An aspartate on one of the target's helices sits at the heart of this site, where both chains of an antibody Fv reach it. The target is a LysR family transcriptional regulator from Enterobacteriaceae, possibly just one domain of it.

Target sequence: MNTSISLKHLEFFIKIVDCGGLSEAAAQLNVSPSAVSKSLAAMEDTLGTTLIKRTTRSITLTDAGQYLFNRATKLLNEFDETLNTTSGYYHSPQGELRITCSIAFGYSPVS

Starting design: VH: QVQLQQSDAELVKPGASVKISCKASGYTFTLFLIHWAKQKPEQGLEWIGYIDPSNGKTKYNEKFKGKATLTADKSSSTAYMQLNSLTSEDSAVYFCKRYFNIHWGQGTTLTVSS VL: DIQMTQSPASLSVSVGETVTITCRASENIDKNLAWYQQKQGKSPQLLVYAASNLADGVPSRFSGSGSGTQYSLKINSLQSEDFGSYYCQHHLKGALTFGGGTRLEIK

The predicted pose of the binder on its target:
């Protein structure tokens, strides 16, 4: 998959919205405000639309920005769940059994 | 489904401390700030502060600096608020919330009784 | 610091009436404003975000509007389940500011 928008771009975007500002997001992400601004600009250029309108003091989501925020939240949650599930294969049932036991899938965690 | 489950109501004496918990589920805990708010009867909501669970960084309403301490435990997906040097003015319902979450935590009633 | 002034503080109305609640900010907040409904004994629930967008599952009889410093929540054809308290909320640089609330009582 060859896209110029990464999960990191989505995380930066979510942080901007959640923190209510680019400078605040940069502080929480421990990066420069320039890095945050460039990440947002790259997303907007790639998508061909504005996601965030900003003034001197605040930010506002566009309709496209609100759509992306809602969807990106769900996508990142699913991605994280997928990685956690995959990582648990060698540590299920939360022990040191990854060498010996074929993972006991039929034993579904949904039980 | 996003849920924020708070600890049970507390009845405490003046001068004590209390620690209220907010357990998150249904989303990636470290992606969003956890905010805390205070609501006294017949008074509005007051913002206390937030914590970023990914890095432990906090921001406080100036009114609550020294009163509230916010922490988070990534391994249990739980945010905590400790309230110190309790007085009757601290009796209130306390909520945790995410900024864009349609649900708040259910609230934790704190009663400080002399 | 931004101050949010909400009015009226309380309102008694009949089912079927149209209600308007206002929220005034001390400075321009660029539609960065949410509305919450809180029923007695419950936590607040999001109604409107970004001044005018209805949250999922909110009936279309609710609408938000406004810009700059002045914002409104309107409830058309009030239903009995709509009574309770309503709060506006502004978000700036991580800080939340709430309006004083409006208690909506059914006659």
């Amino acid at each position: 998959m060859n896209t110029s928008i990464s999960l990191k771009h989505l995380e930066f975007f979510i942080k901007i919205v959640d923190c209510g500002g680019l400078s605040e997001a940069a502080a929480q992400l421990n990066v420069s405000p320039s890095a945050v601004s460039k990440s947002l600009a790259a997303m907007e250029d790639t998508l061909g639309t504005t996601l965030i309108k900003r003034t001197t003091r605040s930010i506002t989501l566009t309709d496209a920005g609100q759509y992306l925020f809602n969807r990106a939240t769900k996508l990142l949650n699913e991605f994280d769940e997928t990685l956690n599930t995959t990582s648990g294969y060698y540590h299920s049932p939360q022990g040191e059994l990854r060498i010996t036991c074929s993972i006991a899938f039929g034993y579904s965690p949904v039980s | 489904q996003v849920q924020l489950q708070q600890s049970d109501a507390e009845l405490v004496k003046p001068g004590a401390s209390v620690k209220i918990s907010c357990k998150a589920s249904g989303y990636t805990f470290t992606l969003f700030l956890i905010h805390w708010a205070k609501q006294k009867p017949e008074q509005g909501l007051e913002w206390i502060g937030y914590i970023d669970p990914s890095n432990g960084k906090t921001k406080y309403n100036e009114k609550f600096k020294g009163k509230a301490t916010l922490t988070a435990d990534k391994s249990s997906s739980t945010a905590y608020m400790q309230l110190n040097s309790l007085t009757s003015e601290d009796s209130a319902v306390y909520f945790c919330k995410r900024y864009f979450n349609i649900h708040w935590g259910q609230g934790t009633t704190l009663t400080v009784s002399s | 610091d931004i101050q949010m002034t909400q009015s009226p503080a309380s309102l008694s109305v009949s089912v079927g009436e149209t209600v308007t609640i206002t929220c005034r900010a001390s400075e321009n907040i660029d539609k960065n404003l949410a509305w919450y409904q809180q029923k007695q004994g419950k936590s607040p629930q999001l109604l409107v975000y970004a001044a005018s967008n209805l949250a999922d599952g909110v009936p279309s009889r609710f609408s938000g509007s406004g810009s700059g410093t002045q914002y409104s929540l309107k409830i058309n054809s009030l239903q009995s389940e709509d009574f309770g308290s309503y709060y506006c909320q502004h978000h700036l640089k991580g800080a939340l500011t709430f309006g004083g609330g409006t208690r909506l009582e059914i006659k």

That aspartate is D18. Binder residues carry HC or LC, for heavy or light chain, and unprefixed residues are the target's. Numbering is sequential along each chain. Nothing here is measured in a lab: every structure and every effect is a computed prediction. Each mutant is built on the running best, initially the starting design, and compared with it.

## HC D52N

HC D52, in CDR-H2, forms a salt bridge with K15 and rests against Q28. What is HC D52N likely to do to binding?

Likely nothing, and the running best stays. The asparagine loses the salt bridge but hydrogen-bonds to Q28, while small contacts come and go elsewhere. A neutral polar group of the same size apparently serves as well.

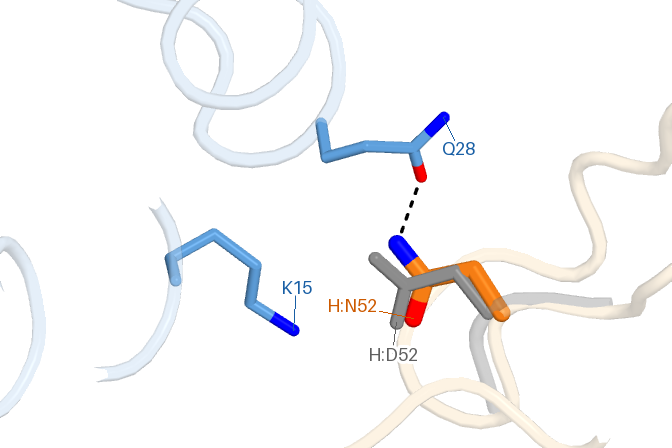
HC D52N with K15 and Q28, showing the old side chain in gray, the new one in orange and target residues in blue. These views use one predicted model apiece and draw its polar contacts as dashes; the text counts only contacts that most of the models share.

## LC K31D

LC K31, in CDR-L1, has no consistent contact with the target. Does LC K31D weaken or strengthen the predicted grip?

Neither: it is essentially unchanged, and the mutation is left behind. The aspartate only grazes K53 and T60, probably too peripheral for the charge reversal to matter.

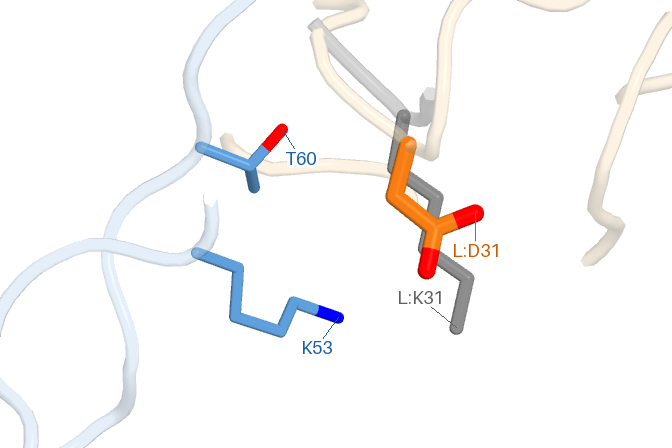
LC K31D with K53 and T60.

## HC L33Y

HC L33, in CDR-H1, lies against D18 and C19, and its backbone hydrogen-bonds to D18. Is the binder predicted to be worse than the running best after HC L33Y?

Yes, far worse. The mutant cannot be placed on the target with confidence, so its contacts are unknown. This central spot may lack room for a tyrosine ring.

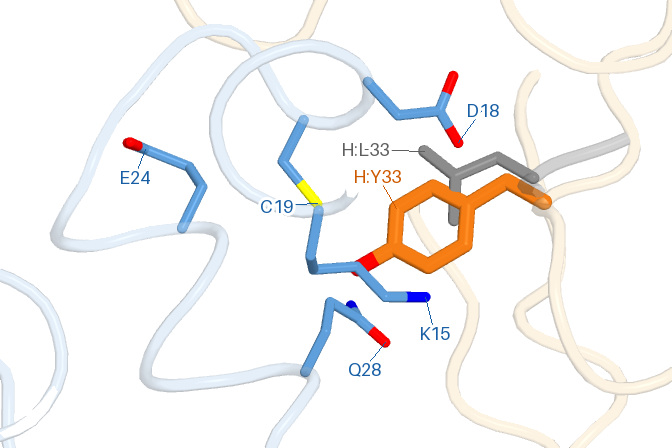
HC L33Y laid onto the earlier design's pose, with K15, D18, C19, E24 and Q28.

## HC Y50T

HC Y50, in CDR-H2, hydrogen-bonds to Q28. True or false: the HC Y50T mutant is expected to outperform the running best.

False, it is expected to underperform. The threonine makes no lasting contact. It keeps a hydroxyl but seems too short to span the gap that the ring fills.

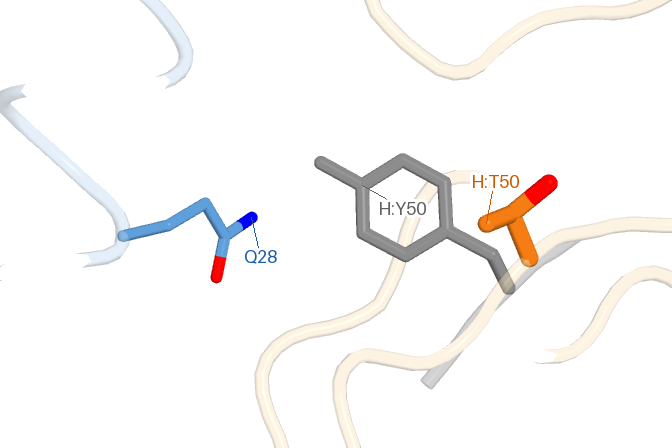
HC Y50T with Q28.

## HC D52E

HC D52 still pairs with K15 and touches Q28. What is HC D52E likely to do to binding?

Likely diminish it greatly, so the aspartate stays. No reliable pose emerges. Since asparagine is tolerated and glutamate is not, length and geometry may matter more here than charge.

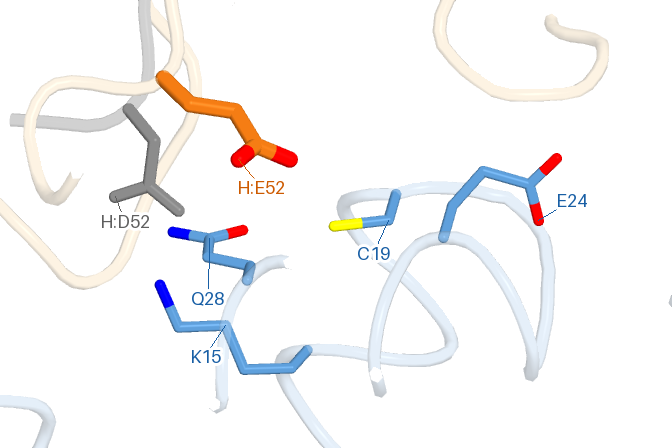
HC D52E with K15, C19, E24 and Q28.

## HC T28Y

HC T28, in CDR-H1, touches and hydrogen-bonds to D80, while its backbone bonds to N77. Does HC T28Y weaken or strengthen the modelled grip?

Neither, and the running best stands. The tyrosine gives up both hydrogen bonds but lies against D80, and HC L31 gains contacts with I14 and K15. This edge of the site seems to have room for a large neutral residue.

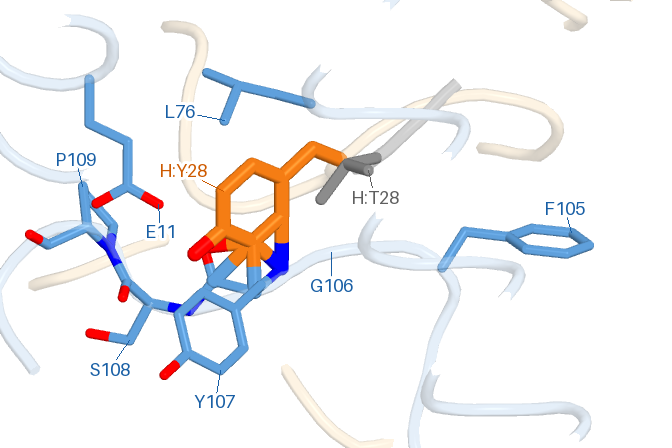
HC T28Y with E11, L76 and the stretch from F105 to P109.

## LC K93D

LC K93, in CDR-L3, rests against E24. Is the binder predicted to be worse than the running best after LC K93D?

No, it is predicted to bind better, and it becomes the running best. The aspartate only brushes C19, G20, G21 and E24. Elsewhere, HC K59 gains a salt bridge with E24, and HC Y50 adds contacts with E24 and Q28. The swap may free E24 to pair with the heavy chain, while setting a short polar group beside the glycine loop.

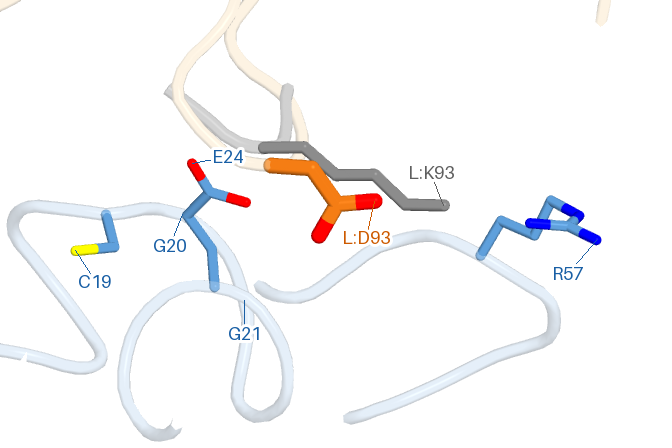
LC K93D with C19, G20, G21, E24 and R57.

## LC N32Y

In the running best, LC N32 of CDR-L1 hydrogen-bonds to the backbone of I59. True or false: the LC N32Y mutant is expected to outperform it.

False, it is expected to underperform and is dropped. The ring lies against G20, S58 and I59, but the hydrogen bond disappears. Added surface apparently cannot replace a well-placed bond to this strand's backbone.

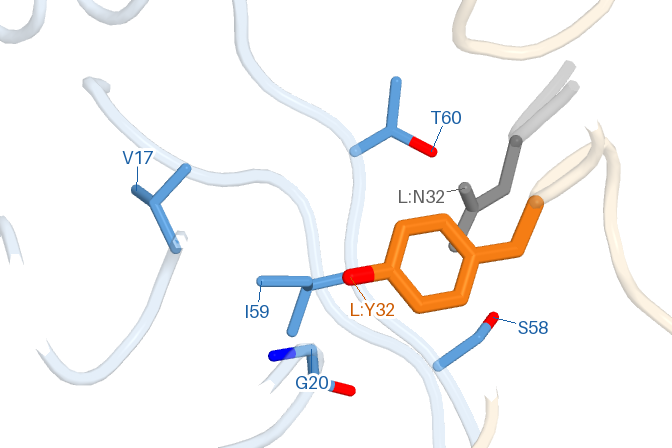
LC N32Y with V17, G20, S58, I59 and T60.

## HC T28D

HC T28 sits against D80, hydrogen-bonding to it and to N77. What is HC T28D likely to do to binding?

Likely diminish it, so the threonine stays. The mutation brings a negative charge close to D80. Tyrosine loses the same hydrogen bonds at no evident cost, which points to repulsion as the cause.

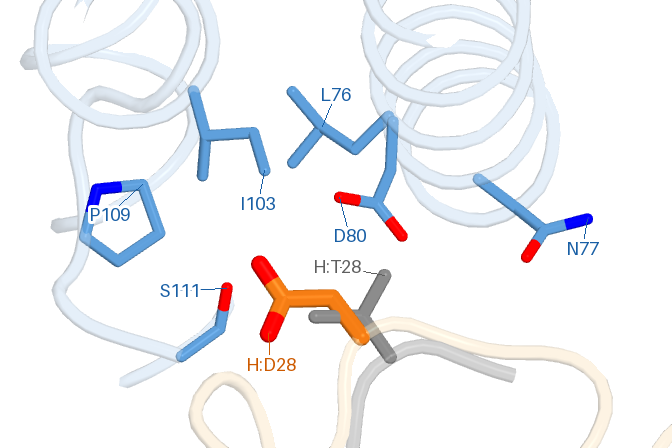
HC T28D with L76, N77 and D80.

## HC D52L

HC D52 offers its carboxylate to K15, next to Q28. Does HC D52L weaken or strengthen the predicted grip?

It weakens it sharply, and the running best is unchanged. Leucine still touches Q28 but can form neither aspartate's salt bridge nor asparagine's hydrogen bond. A purely hydrocarbon side chain probably leaves these polar neighbors unsatisfied.

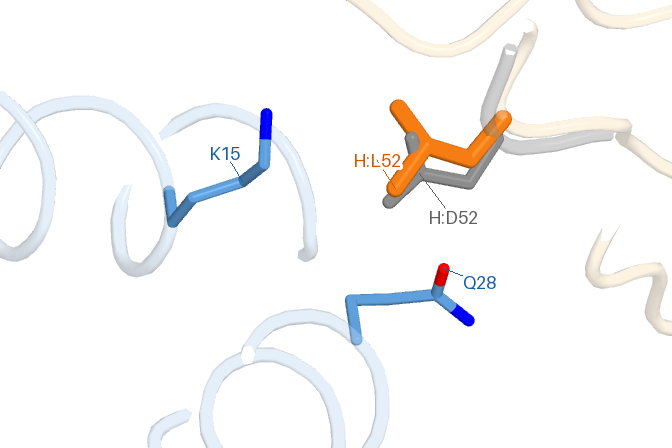
HC D52L with K15 and Q28.

## HC D52Y

HC D52 again starts out contacting K15 and Q28. Is the binder predicted to be worse than the running best after HC D52Y?

Yes, though the drop is smaller than with leucine or glutamate. The ring leans on both K15 and Q28, which may partly offset the lost salt bridge. Short polar side chains still seem to fit best, and the aspartate stays.

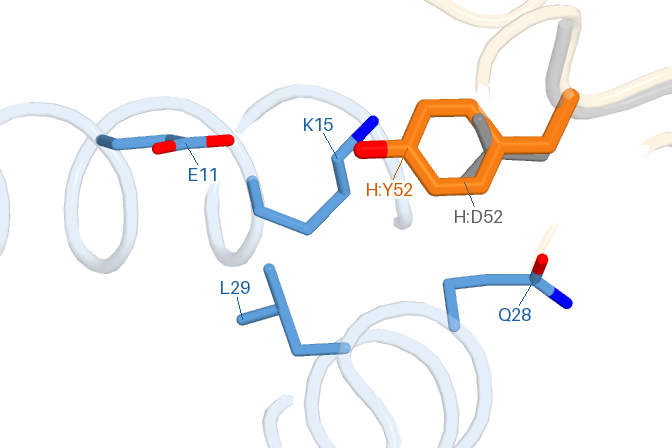
HC D52Y with E11, K15, Q28 and L29.

## LC L92F

In the running best, LC L92 of CDR-L3 touches R57. True or false: the LC L92F mutant is expected to outperform it.

True, and it takes over as the running best. Phenylalanine covers both R57 and S58, and its flat ring plausibly suits the arginine's long side chain. Next door, LC D93 gains a hydrogen bond to the backbone of E24, although it also nears that residue's negative charge.

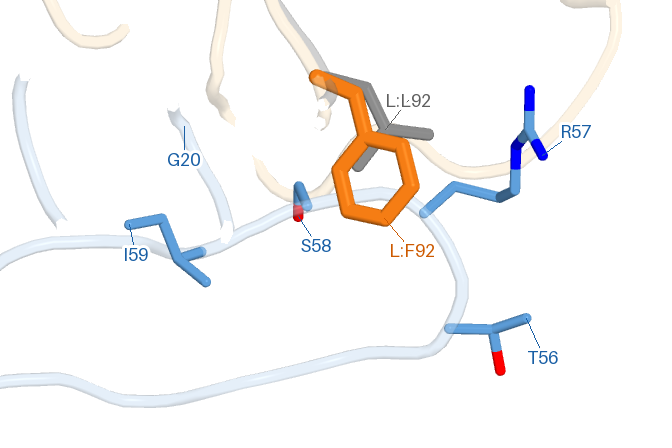
LC L92F with G20, T56, R57, S58 and I59.

## HC G26P, HC K57L, LC Y49F and LC G94Q

HC G26 grazes V110, while HC K57 touches Q28 and hydrogen-bonds to the backbone of A27. LC Y49 rests on Q66, and LC G94 shares a backbone hydrogen bond with C19. What are HC G26P, HC K57L, LC Y49F and LC G94Q together likely to do to binding?

Likely diminish it greatly, so none is kept. The binder shifts position. HC P26 skims N77 and E81, HC L57 skims A27 and Q28, LC F49 stays on Q66, and LC Q94 meets E24. Losing the bonds to the A27 and C19 backbones may contribute, but no single mutation can be blamed.

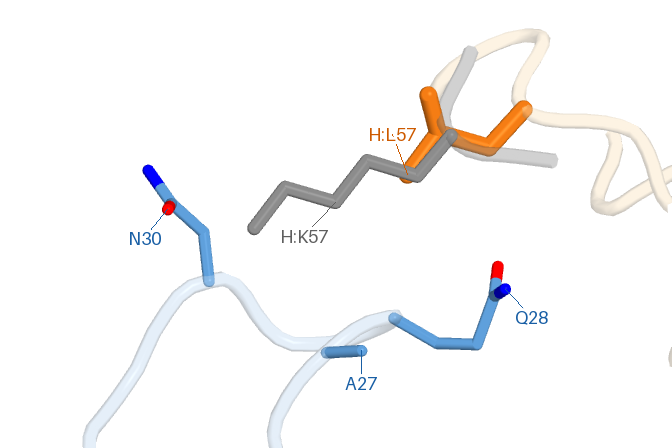
HC K57L with A27, Q28 and N30.

## HC Y50F, HC Y99K, LC N32D and LC H91L

HC Y50 now touches and hydrogen-bonds to E24 and Q28, while HC Y99, in CDR-H3, grazes V17 and D18. LC N32 touches S58 and bonds to the I59 backbone, and LC H91 touches C19 and bonds to its backbone. Do HC Y50F, HC Y99K, LC N32D and LC H91L together weaken or strengthen the modelled grip?

They strengthen it, and all four enter the running best. HC F50 still covers E24 and Q28, suggesting that the ring matters more than the hydroxyl. HC K99 bonds to the V17 backbone and lies against D18, a reasonable home for a positive charge. LC D32 keeps the I59 bond and adds T60, whereas LC L91 makes only glancing contact. LC D93 also settles against G21 and S23. Credit belongs to the set as a whole.

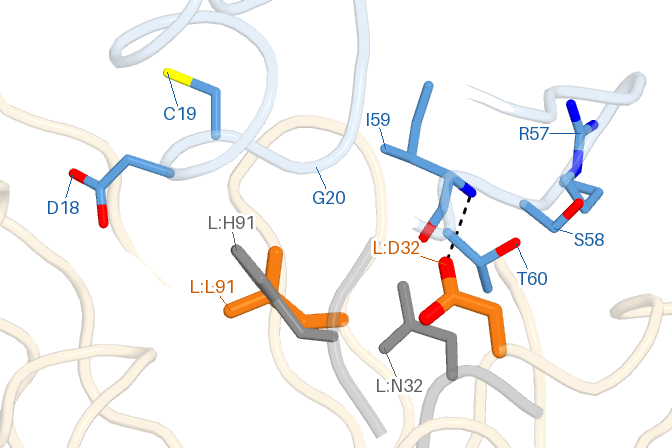
LC N32D and LC H91L with D18 to G20 and R57 to T60.

## HC D52Y, LC E27M, LC D32S and LC D93Y

HC D52 pairs with K15, LC E27 forms a salt bridge with R57, and LC D32 bonds to the I59 backbone. LC D93 hydrogen-bonds to the backbones of C19, G20, S23 and E24. Is the binder predicted to be worse than the running best after HC D52Y, LC E27M, LC D32S and LC D93Y?

Yes, far worse, and the set is discarded. The pose moves. HC Y52 hydrogen-bonds to K15, but LC M27 loses hold of the target, LC S32 only skims I59 and T60, and LC Y93 turns to R57. Removing so many polar anchors probably explains the drop, though only HC D52Y has also been tested alone.

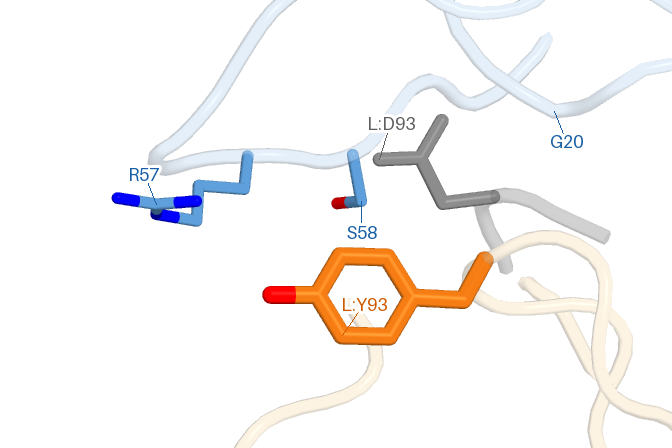
LC D93Y with G20, R57 and S58, the old binder laid onto the new pose.

## LC D93T

LC D93 nestles against G21, S23 and E24, with hydrogen bonds to the target backbone. True or false: the LC D93T mutant is expected to outperform the running best.

False, it is expected to underperform, and the aspartate stays. Threonine merely brushes C19, G20 and E24, and the hydrogen bonds vanish. The carboxylate may suit the backbone NH groups exposed where this helix begins, so aspartate seems to offer more than the absence of lysine.

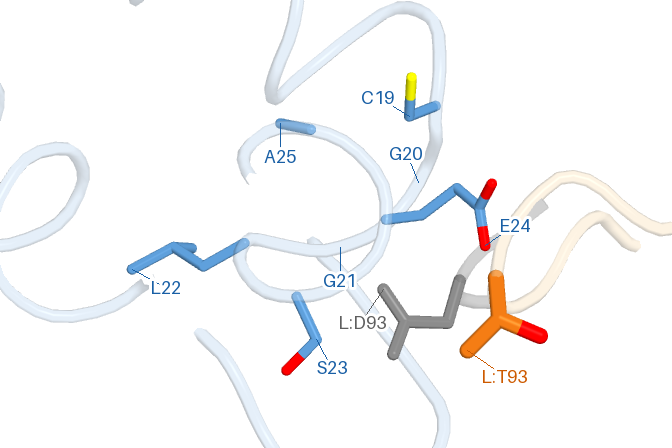
LC D93T with the stretch from C19 to A25.

## The overall best

The best design carries HC Y50F, HC Y99K, LC N32D, LC H91L, LC L92F and LC K93D. It is predicted to bind far better than the start, with a confidently modelled interface.

Final design: VH: QVQLQQSDAELVKPGASVKISCKASGYTFTLFLIHWAKQKPEQGLEWIGFIDPSNGKTKYNEKFKGKATLTADKSSSTAYMQLNSLTSEDSAVYFCKRKFNIHWGQGTTLTVSS VL: DIQMTQSPASLSVSVGETVTITCRASENIDKDLAWYQQKQGKSPQLLVYAASNLADGVPSRFSGSGSGTQYSLKINSLQSEDFGSYYCQHLFDGALTFGGGTRLEIK

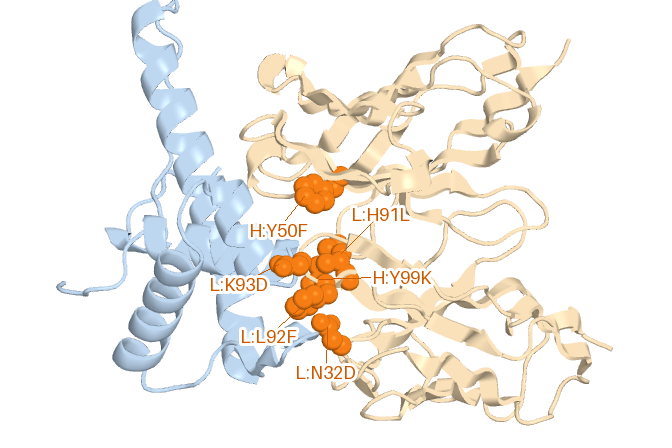
The whole final complex, with the target in pale blue, the binder in pale orange and side chains that differ from the start as orange spheres.

## What the target wants

Around D18, the predictions favor a hydrophobic core: HC L31, HC F32, HC L33 and HC F100 together cover I14, V17, D18, C19, F69, T73 and L76. Beside it, they favor a short polar residue at HC 52 for K15 and Q28, an aromatic ring at HC 50, and aspartate at LC 93 against the glycine loop, with HC K59 pairing with E24.

Near R57 to T60, they favor phenylalanine at LC 92 and a small side chain at LC 32 that bonds to the I59 backbone. The best design also has HC K57, HC K99, LC E27 and LC G94 making polar contacts, though their individual worth is untested.

The predictions disfavor tyrosine at HC 33 or LC 32, threonine at HC 50, longer or hydrophobic residues at HC 52, a negative charge facing D80 from HC 28, and lysine or threonine in place of LC D93.